# Designing a minibinder for an aspartate/glutamate racemase

The target is an aspartate/glutamate racemase from Alphaproteobacteria, or possibly one domain of it. The binding site spans helical surfaces, a short strand and neighboring loops, mixing small nonpolar side chains with acidic groups and exposed backbone.

Target sequence: MTLGVLMLDTGFRRFPGDIGAPESFSGPVIFERVPQATAGRIVGIADDGFLAPFVAAGHRLIERGATALTTSCGFLIAYQEALAAKLPVPVATSALLLIPTLGQMLPAGKRVGVLTFSAASLSPAHLTAAGAATDTPVIGLPEGGAFQRAIFEQPGEDGFALREAEAVATAKALVAAHAEIGAIVLECTNLSPHRDAIAAAAGCPAYDLWPLVGLITQGRTRDARA

Starting binder sequence: HFSLFGFSPKLSPKELKKLKKLARKALKEQNKAFKKLSKDYDKSRKKSSKNKNNKSIQKKAKELSKEYQEFAQFYVELALLELL

In silico complex, binder last:
Amino acid sequence: MTLGVLMLDTGFRRFPGDIGAPESFSGPVIFERVPQATAGRIVGIADDGFLAPFVAAGHRLIERGATALTTSCGFLIAYQEALAAKLPVPVATSALLLIPTLGQMLPAGKRVGVLTFSAASLSPAHLTAAGAATDTPVIGLPEGGAFQRAIFEQPGEDGFALREAEAVATAKALVAAHAEIGAIVLECTNLSPHRDAIAAAAGCPAYDLWPLVGLITQGRTRDARA
Amino acid sequence: HFSLFGFSPKLSPKELKKLKKLARKALKEQNKAFKKLSKDYDKSRKKSSKNKNNKSIQKKAKELSKEYQEFAQFYVELALLELL
């Protein structure tokens, strides 16, 4: 059992817990970077302009021994159906896939809320692709904030503390706006390093891509922090 | 629209403490309005999804989406200021 990760073409600093960082994994993992699939091009993706390159990268990962696939970007939910149809292994593109299942597991009157990299970029089509209601509560990281600049501009500085402060502030806003939230899904893989701080600030559980990684690898590949 | 993004952490300790206190008060004062806006936004998105070809409904959903996102941005900036 070897997990393959479809990587965006990015150079920003990743911290432990990020799916795109090799040190995050307790088991065998291989990576395939898709050239020119930058964060700026994939965040908010609504067309099939990168579908063929991601399918090809998926086949290369499978040739290299991957028996399950995931991604470094939750906006690749846009390609979930096509990747699952075209590739002969289980594929989980995004933590957004958790929304319907978590919703069934929550107490009466509670809903799943989404903390996204960019609320402006997360369309109703992305939610529909995940099987989520289009009125799903969503708040995004601050537009033009340090977190977004780190990902889009790829500066060489270590921004862990400032990224965490922004993620925590966003979690607080989400639960302030929506009293019904009983769980938060972290759309962006770069939010996973801040999962525990987000959950503490929100006063409810936070879920990233790691449960789906566990599911598609039959528990053989896990978040090394756990 | 006022943005706190570029706000320098180089404020004096006294100035920062005063801003954090104002931010806490502002957040508390905004919570009821934020919850009301979020309920209105939820309704508009549900209506929009059921009426995809109605230009008036789609226009209102877009306007409310913008209002919600601007309020959320302001709220997050205040919460961030409180954390600094």

The 84-residue binder meets this site mainly through two helices. Each round mutates the best design so far, called the reference, and residue numbers above 100 always belong to the target. All structures and outcomes here come from computed predictions, not from measurements.

## The first helix

Should S49E be prioritized when choosing which binders to make?

There is no particular reason to, as predicted binding is about the same. S49, on the binder's first helix, rests against the target's T134. The longer glutamate keeps that contact and also reaches P124, but the extra reach brings no evident benefit. The starting design remains the reference.

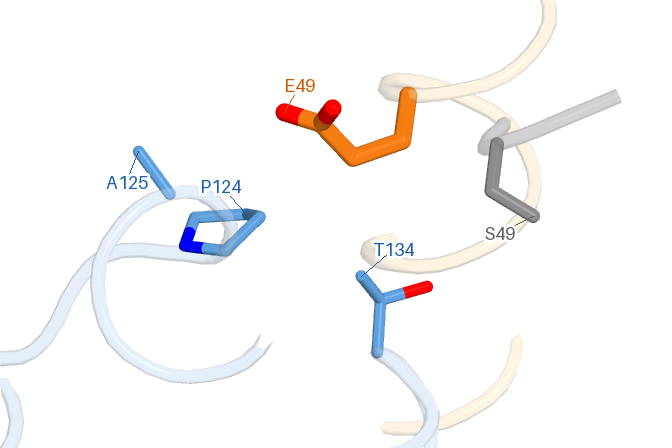
S49E near the target's P124, A125 and T134, with the old side chain in gray, the new one in orange and target residues in blue. These views use one predicted model apiece and draw its polar contacts as dashes; only those that persist from model to model count as bonds in the text.

Would a variant with S38F and R45Y be preferred over the reference for engaging the target?

No, the reference is predicted to bind far better. Both positions lie on the first helix, where S38 only grazes the target's A177 and H178, while R45 hydrogen-bonds to the backbone of T134 and T136. The variant cannot be placed reliably, so its contacts are unknown. Tyrosine may be unable to replace arginine's spread of hydrogen-bond donors, and phenylalanine may crowd the interface, but their effects cannot be separated.

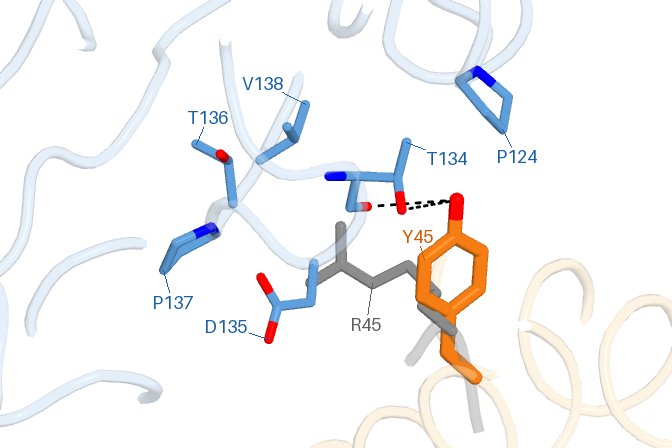
R45Y beside the target's P124 and the stretch from T134 to V138.

## Contacts along both helices

Does the Q69V variant bind the target more tightly than the reference?

Yes, it is predicted to bind more tightly. Position 69, on the second helix, sits against the target's A120 as either glutamine or valine, so the contacts alone do not explain the gain. A compact nonpolar side chain plausibly suits alanine's methyl group better than a flexible amide does. Q69V is carried forward into the new reference.

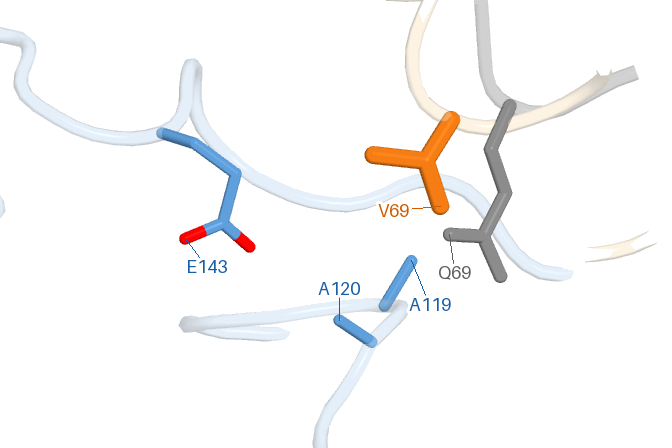
Q69V with the target's A119, A120 and E143.

Where does a variant carrying F34T and K46A land relative to the reference?

It lands far below in predicted binding. On the reference's first helix, F34 covers the target's A173 and A177, and K46 lies against D135. The variant has no dependable modelled pose. Threonine would cover much less of the alanine surface, and alanine at 46 removes a positive charge beside an acidic residue. Either loss could matter, and the pair is discarded.

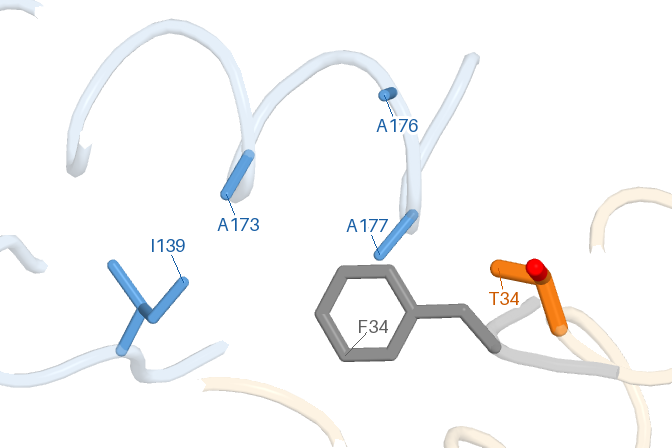
F34T with the target's I139, A173, A176 and A177.

What does Q73E do to binding?

It severely impairs predicted binding. Q73, on the second helix, packs against the target's P142 and E143 and hydrogen-bonds to the E143 backbone. Glutamate keeps the E143 contacts but loses P142, and the whole binder shifts. On the other helix, R45 loses its contact with P124 and its bond to the T136 backbone, and S49 loses its bond to T134. A likely cause is repulsion between the new negative charge and E143, so glutamine stays.

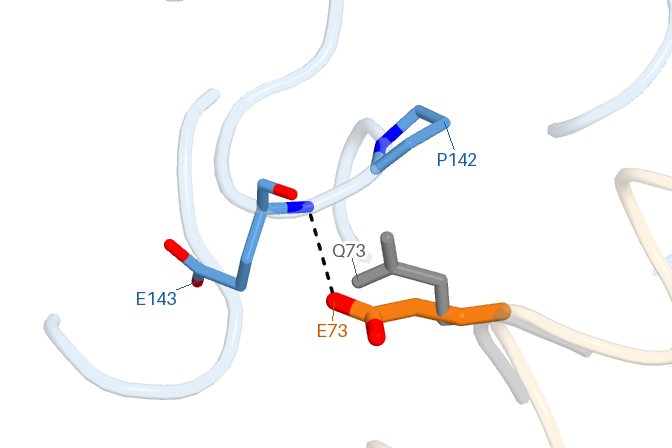
Q73E next to the target's P142 and E143.

## Polar positions and the target's loops

Is binding to the target diminished in the D42A variant?

No, predicted binding is essentially undiminished. D42, on the first helix, touches the target's D135, and alanine does too. Removing an acid from beside another acid might be expected to help, but no advantage appears and the reference is kept.

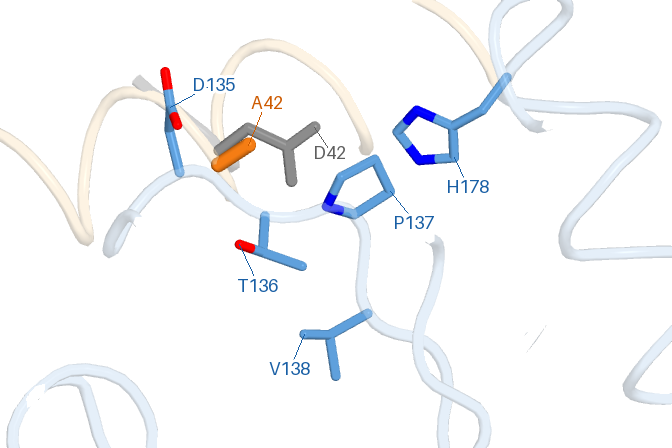
D42A with the target's D135 to V138 and H178.

Does S49A deserve priority among the binders to make?

Not especially, since binding is predicted to stay about level. In the current reference, S49 both touches and hydrogen-bonds to the target's T134. Alanine keeps the touch but has no hydroxyl for the bond. That bond therefore seems dispensable, or its loss is offset by alanine's preference for helices. The reference retains serine.

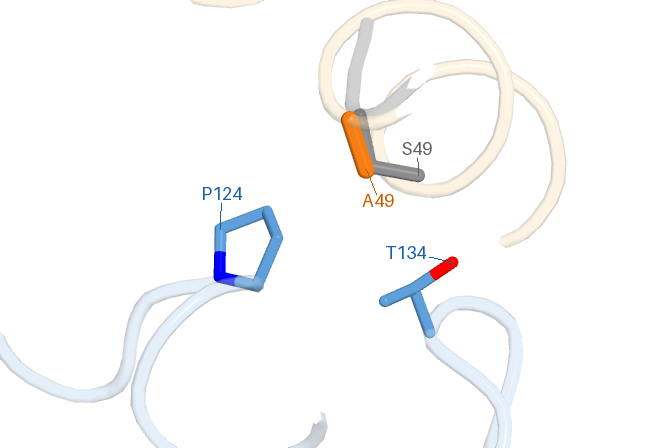
S49A beside the target's P124 and T134.

Would a variant combining S65T and Q73K be favored over the reference?

Yes, it is predicted to bind better. Both mutations lie on the second helix. S65 has no consistent target contact, whereas threonine just brushes A120. K73 keeps glutamine's contact with P142 and its hydrogen bond to the E143 backbone, while the packing against E143 passes to the binder's V69.

A positive charge near E143 would fit the poor result with Q73E, although no salt bridge is seen. Neither mutation is tested alone, so the credit belongs to the pair. Both join Q69V in the new reference.

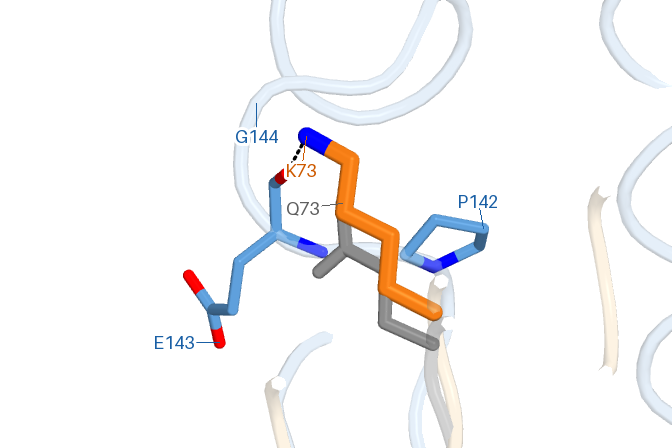
Q73K with the target's P142, E143 and G144.

## The second helix and the N-terminal loop

With V69I and L80P, does the binder hold the target more tightly than the reference does?

No, predicted binding is far weaker. V69 contacts the target's A120 and E143, while L80, farther along the second helix, lies across A165, E166 and A169. No trustworthy pose emerges for the variant. Proline is the likelier culprit, because it disrupts helical hydrogen bonding and removes leucine's broad nonpolar surface. Isoleucine's own effect remains unknown, and neither is kept.

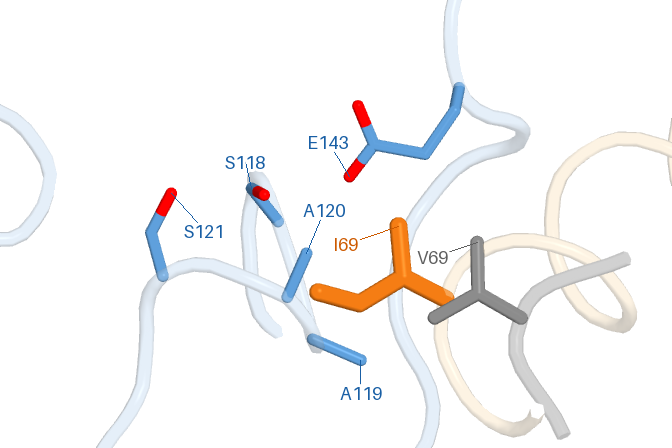
V69I, laid onto the earlier design's pose, with the target's S118 to S121 and E143.

How does the A61Y variant compare with the reference?

It is on par in predicted binding. A61, on the second helix, makes no lasting contact with the target, while tyrosine extends to P124. Aromatic rings often pack well against proline, but this contact may be too peripheral to matter. Alanine stays.

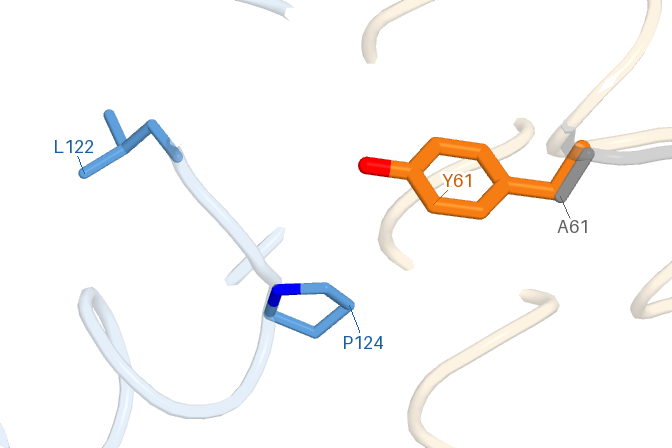
A61Y near the target's L122 and P124.

What effect do S3T and V76T together have on binding?

They leave predicted binding about unchanged. Position 3, in the binder's N-terminal loop, has no steady target contact with either side chain. On the second helix, T76 meets the same target residues as valine does, P142, A169 and T170, and the binder's L83 gains a contact with K172. Threonine's similar branched shape probably preserves the fit. The pair is not adopted.

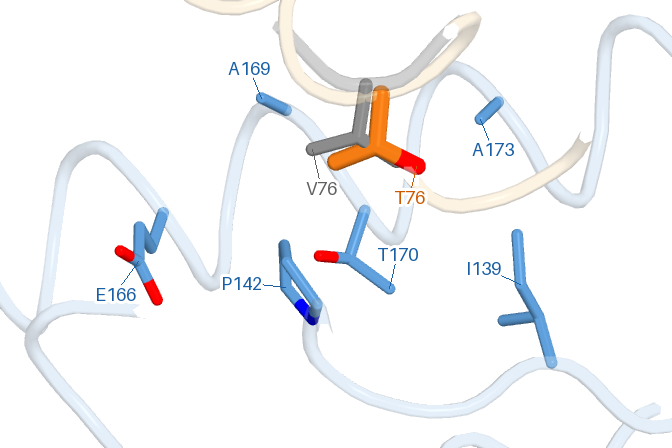
V76T among the target's I139, P142, E166, A169, T170 and A173.

Does binding suffer when S3T is paired with A61Y?

No, it is predicted to hold about steady. Threonine in the N-terminal loop again finds no regular partner, and Y61 again reaches the target's P124, which alanine does not. This agrees with the round testing A61Y alone, and the reference stands.

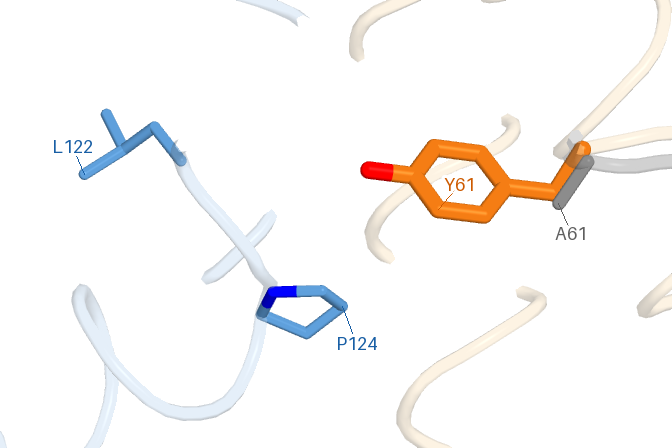
A61Y with the target's L122 and P124, in the variant that also carries S3T.

Should a variant with S3T and L83D move up the list of binders to make?

Nothing argues for that, as computed binding is much the same. T3 now skims the target's L162. At the end of the second helix, L83 packs against A169, whereas aspartate forms a salt bridge with K172 instead. The exchange may be roughly even, since an exposed salt bridge competes with water. Neither mutation is carried forward.

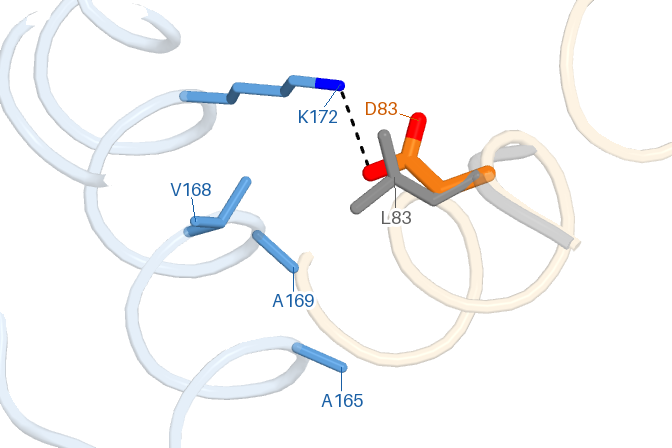
L83D with the target's A165, V168, A169 and K172.

## Around the target's T134, D135 and A169

Would a variant with S49G and V76T be chosen over the reference?

No, predicted binding strongly favors the reference. There, S49 contacts the target's P124 and T134 and hydrogen-bonds to T134, while V76 sits against P142, A169 and T170. The variant's placement is too uncertain to interpret.

Because V76T is tolerated alongside S3T, suspicion falls on S49G or on this particular combination. Glutamate and alanine are both tolerated at 49 in earlier references, so losing the hydroxyl is an unlikely explanation. Glycine may instead loosen the first helix and remove its remaining side-chain contact here.

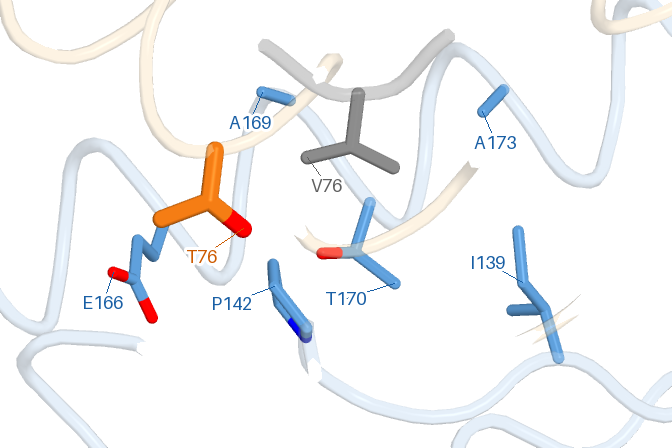
V76T, laid onto the earlier design's pose, with the target's I139, P142, E166, A169, T170 and A173.

Does D42A, made in the current reference, give tighter binding?

No, predicted binding is essentially unchanged. D42 now hydrogen-bonds to the target's H178 as well as touching D135. Alanine keeps only the D135 contact, and the binder's K46 loses its salt bridge to D135. These polar links appear to contribute little on balance, or relief of repulsion between the aspartates may compensate. D42 is retained.

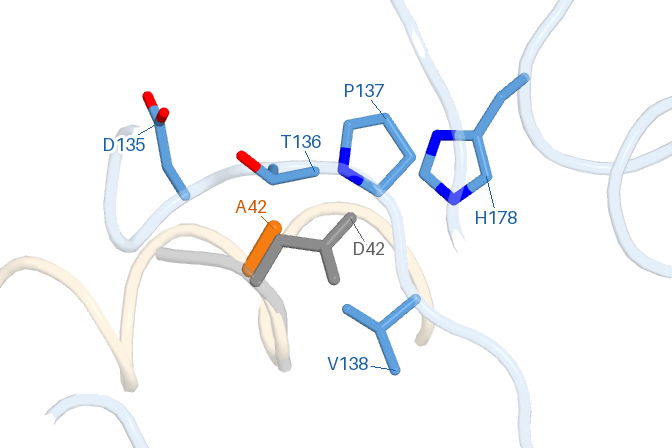
D42A in the current reference, with the target's D135 to V138 and H178.

## What this target wants from a binder

The best design carries S65T, Q69V and Q73K. It is predicted to bind better than the start, and its interface is modelled with confidence.

Final binder sequence: HFSLFGFSPKLSPKELKKLKKLARKALKEQNKAFKKLSKDYDKSRKKSSKNKNNKSIQKKAKELTKEYVEFAKFYVELALLELL

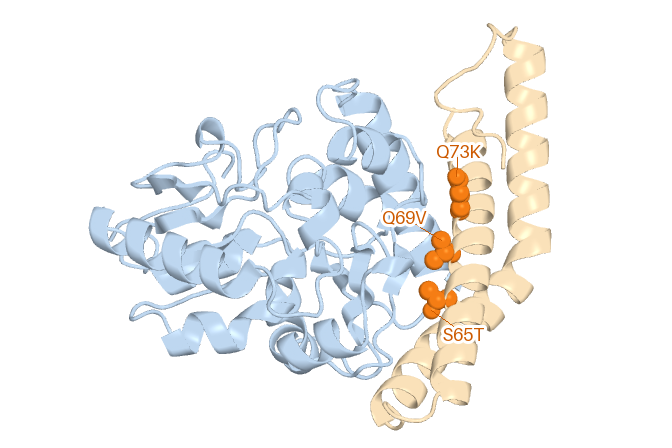
The final complex, with the target in pale blue, the binder in pale orange and side chains that differ from the start as orange spheres.

The predictions favor nonpolar cover for the target's alanine-rich helix. In the final model, the binder's F34 and Y75 meet A173, while V76, A79 and L80 gather around A169. Compact valine is favored over glutamine at 69, against A120. Position 76 appears to accept similarly shaped threonine, and 83 an aspartate facing K172.

Exposed target backbone takes hydrogen-bond donors: R45 binds at T134 and T136, Y41 at A119, Y68 at V138 and K73 at E143. The tyrosines' importance is untested, and lysine at 73 is favored in combination with T65. Added contacts with P124 bring no predicted gain.

The clearest thing to avoid is a negative charge at 73. The predictions also caution against proline at 80, glycine at 49, and replacing F34 or R45, although each of those warnings rests on a double mutation.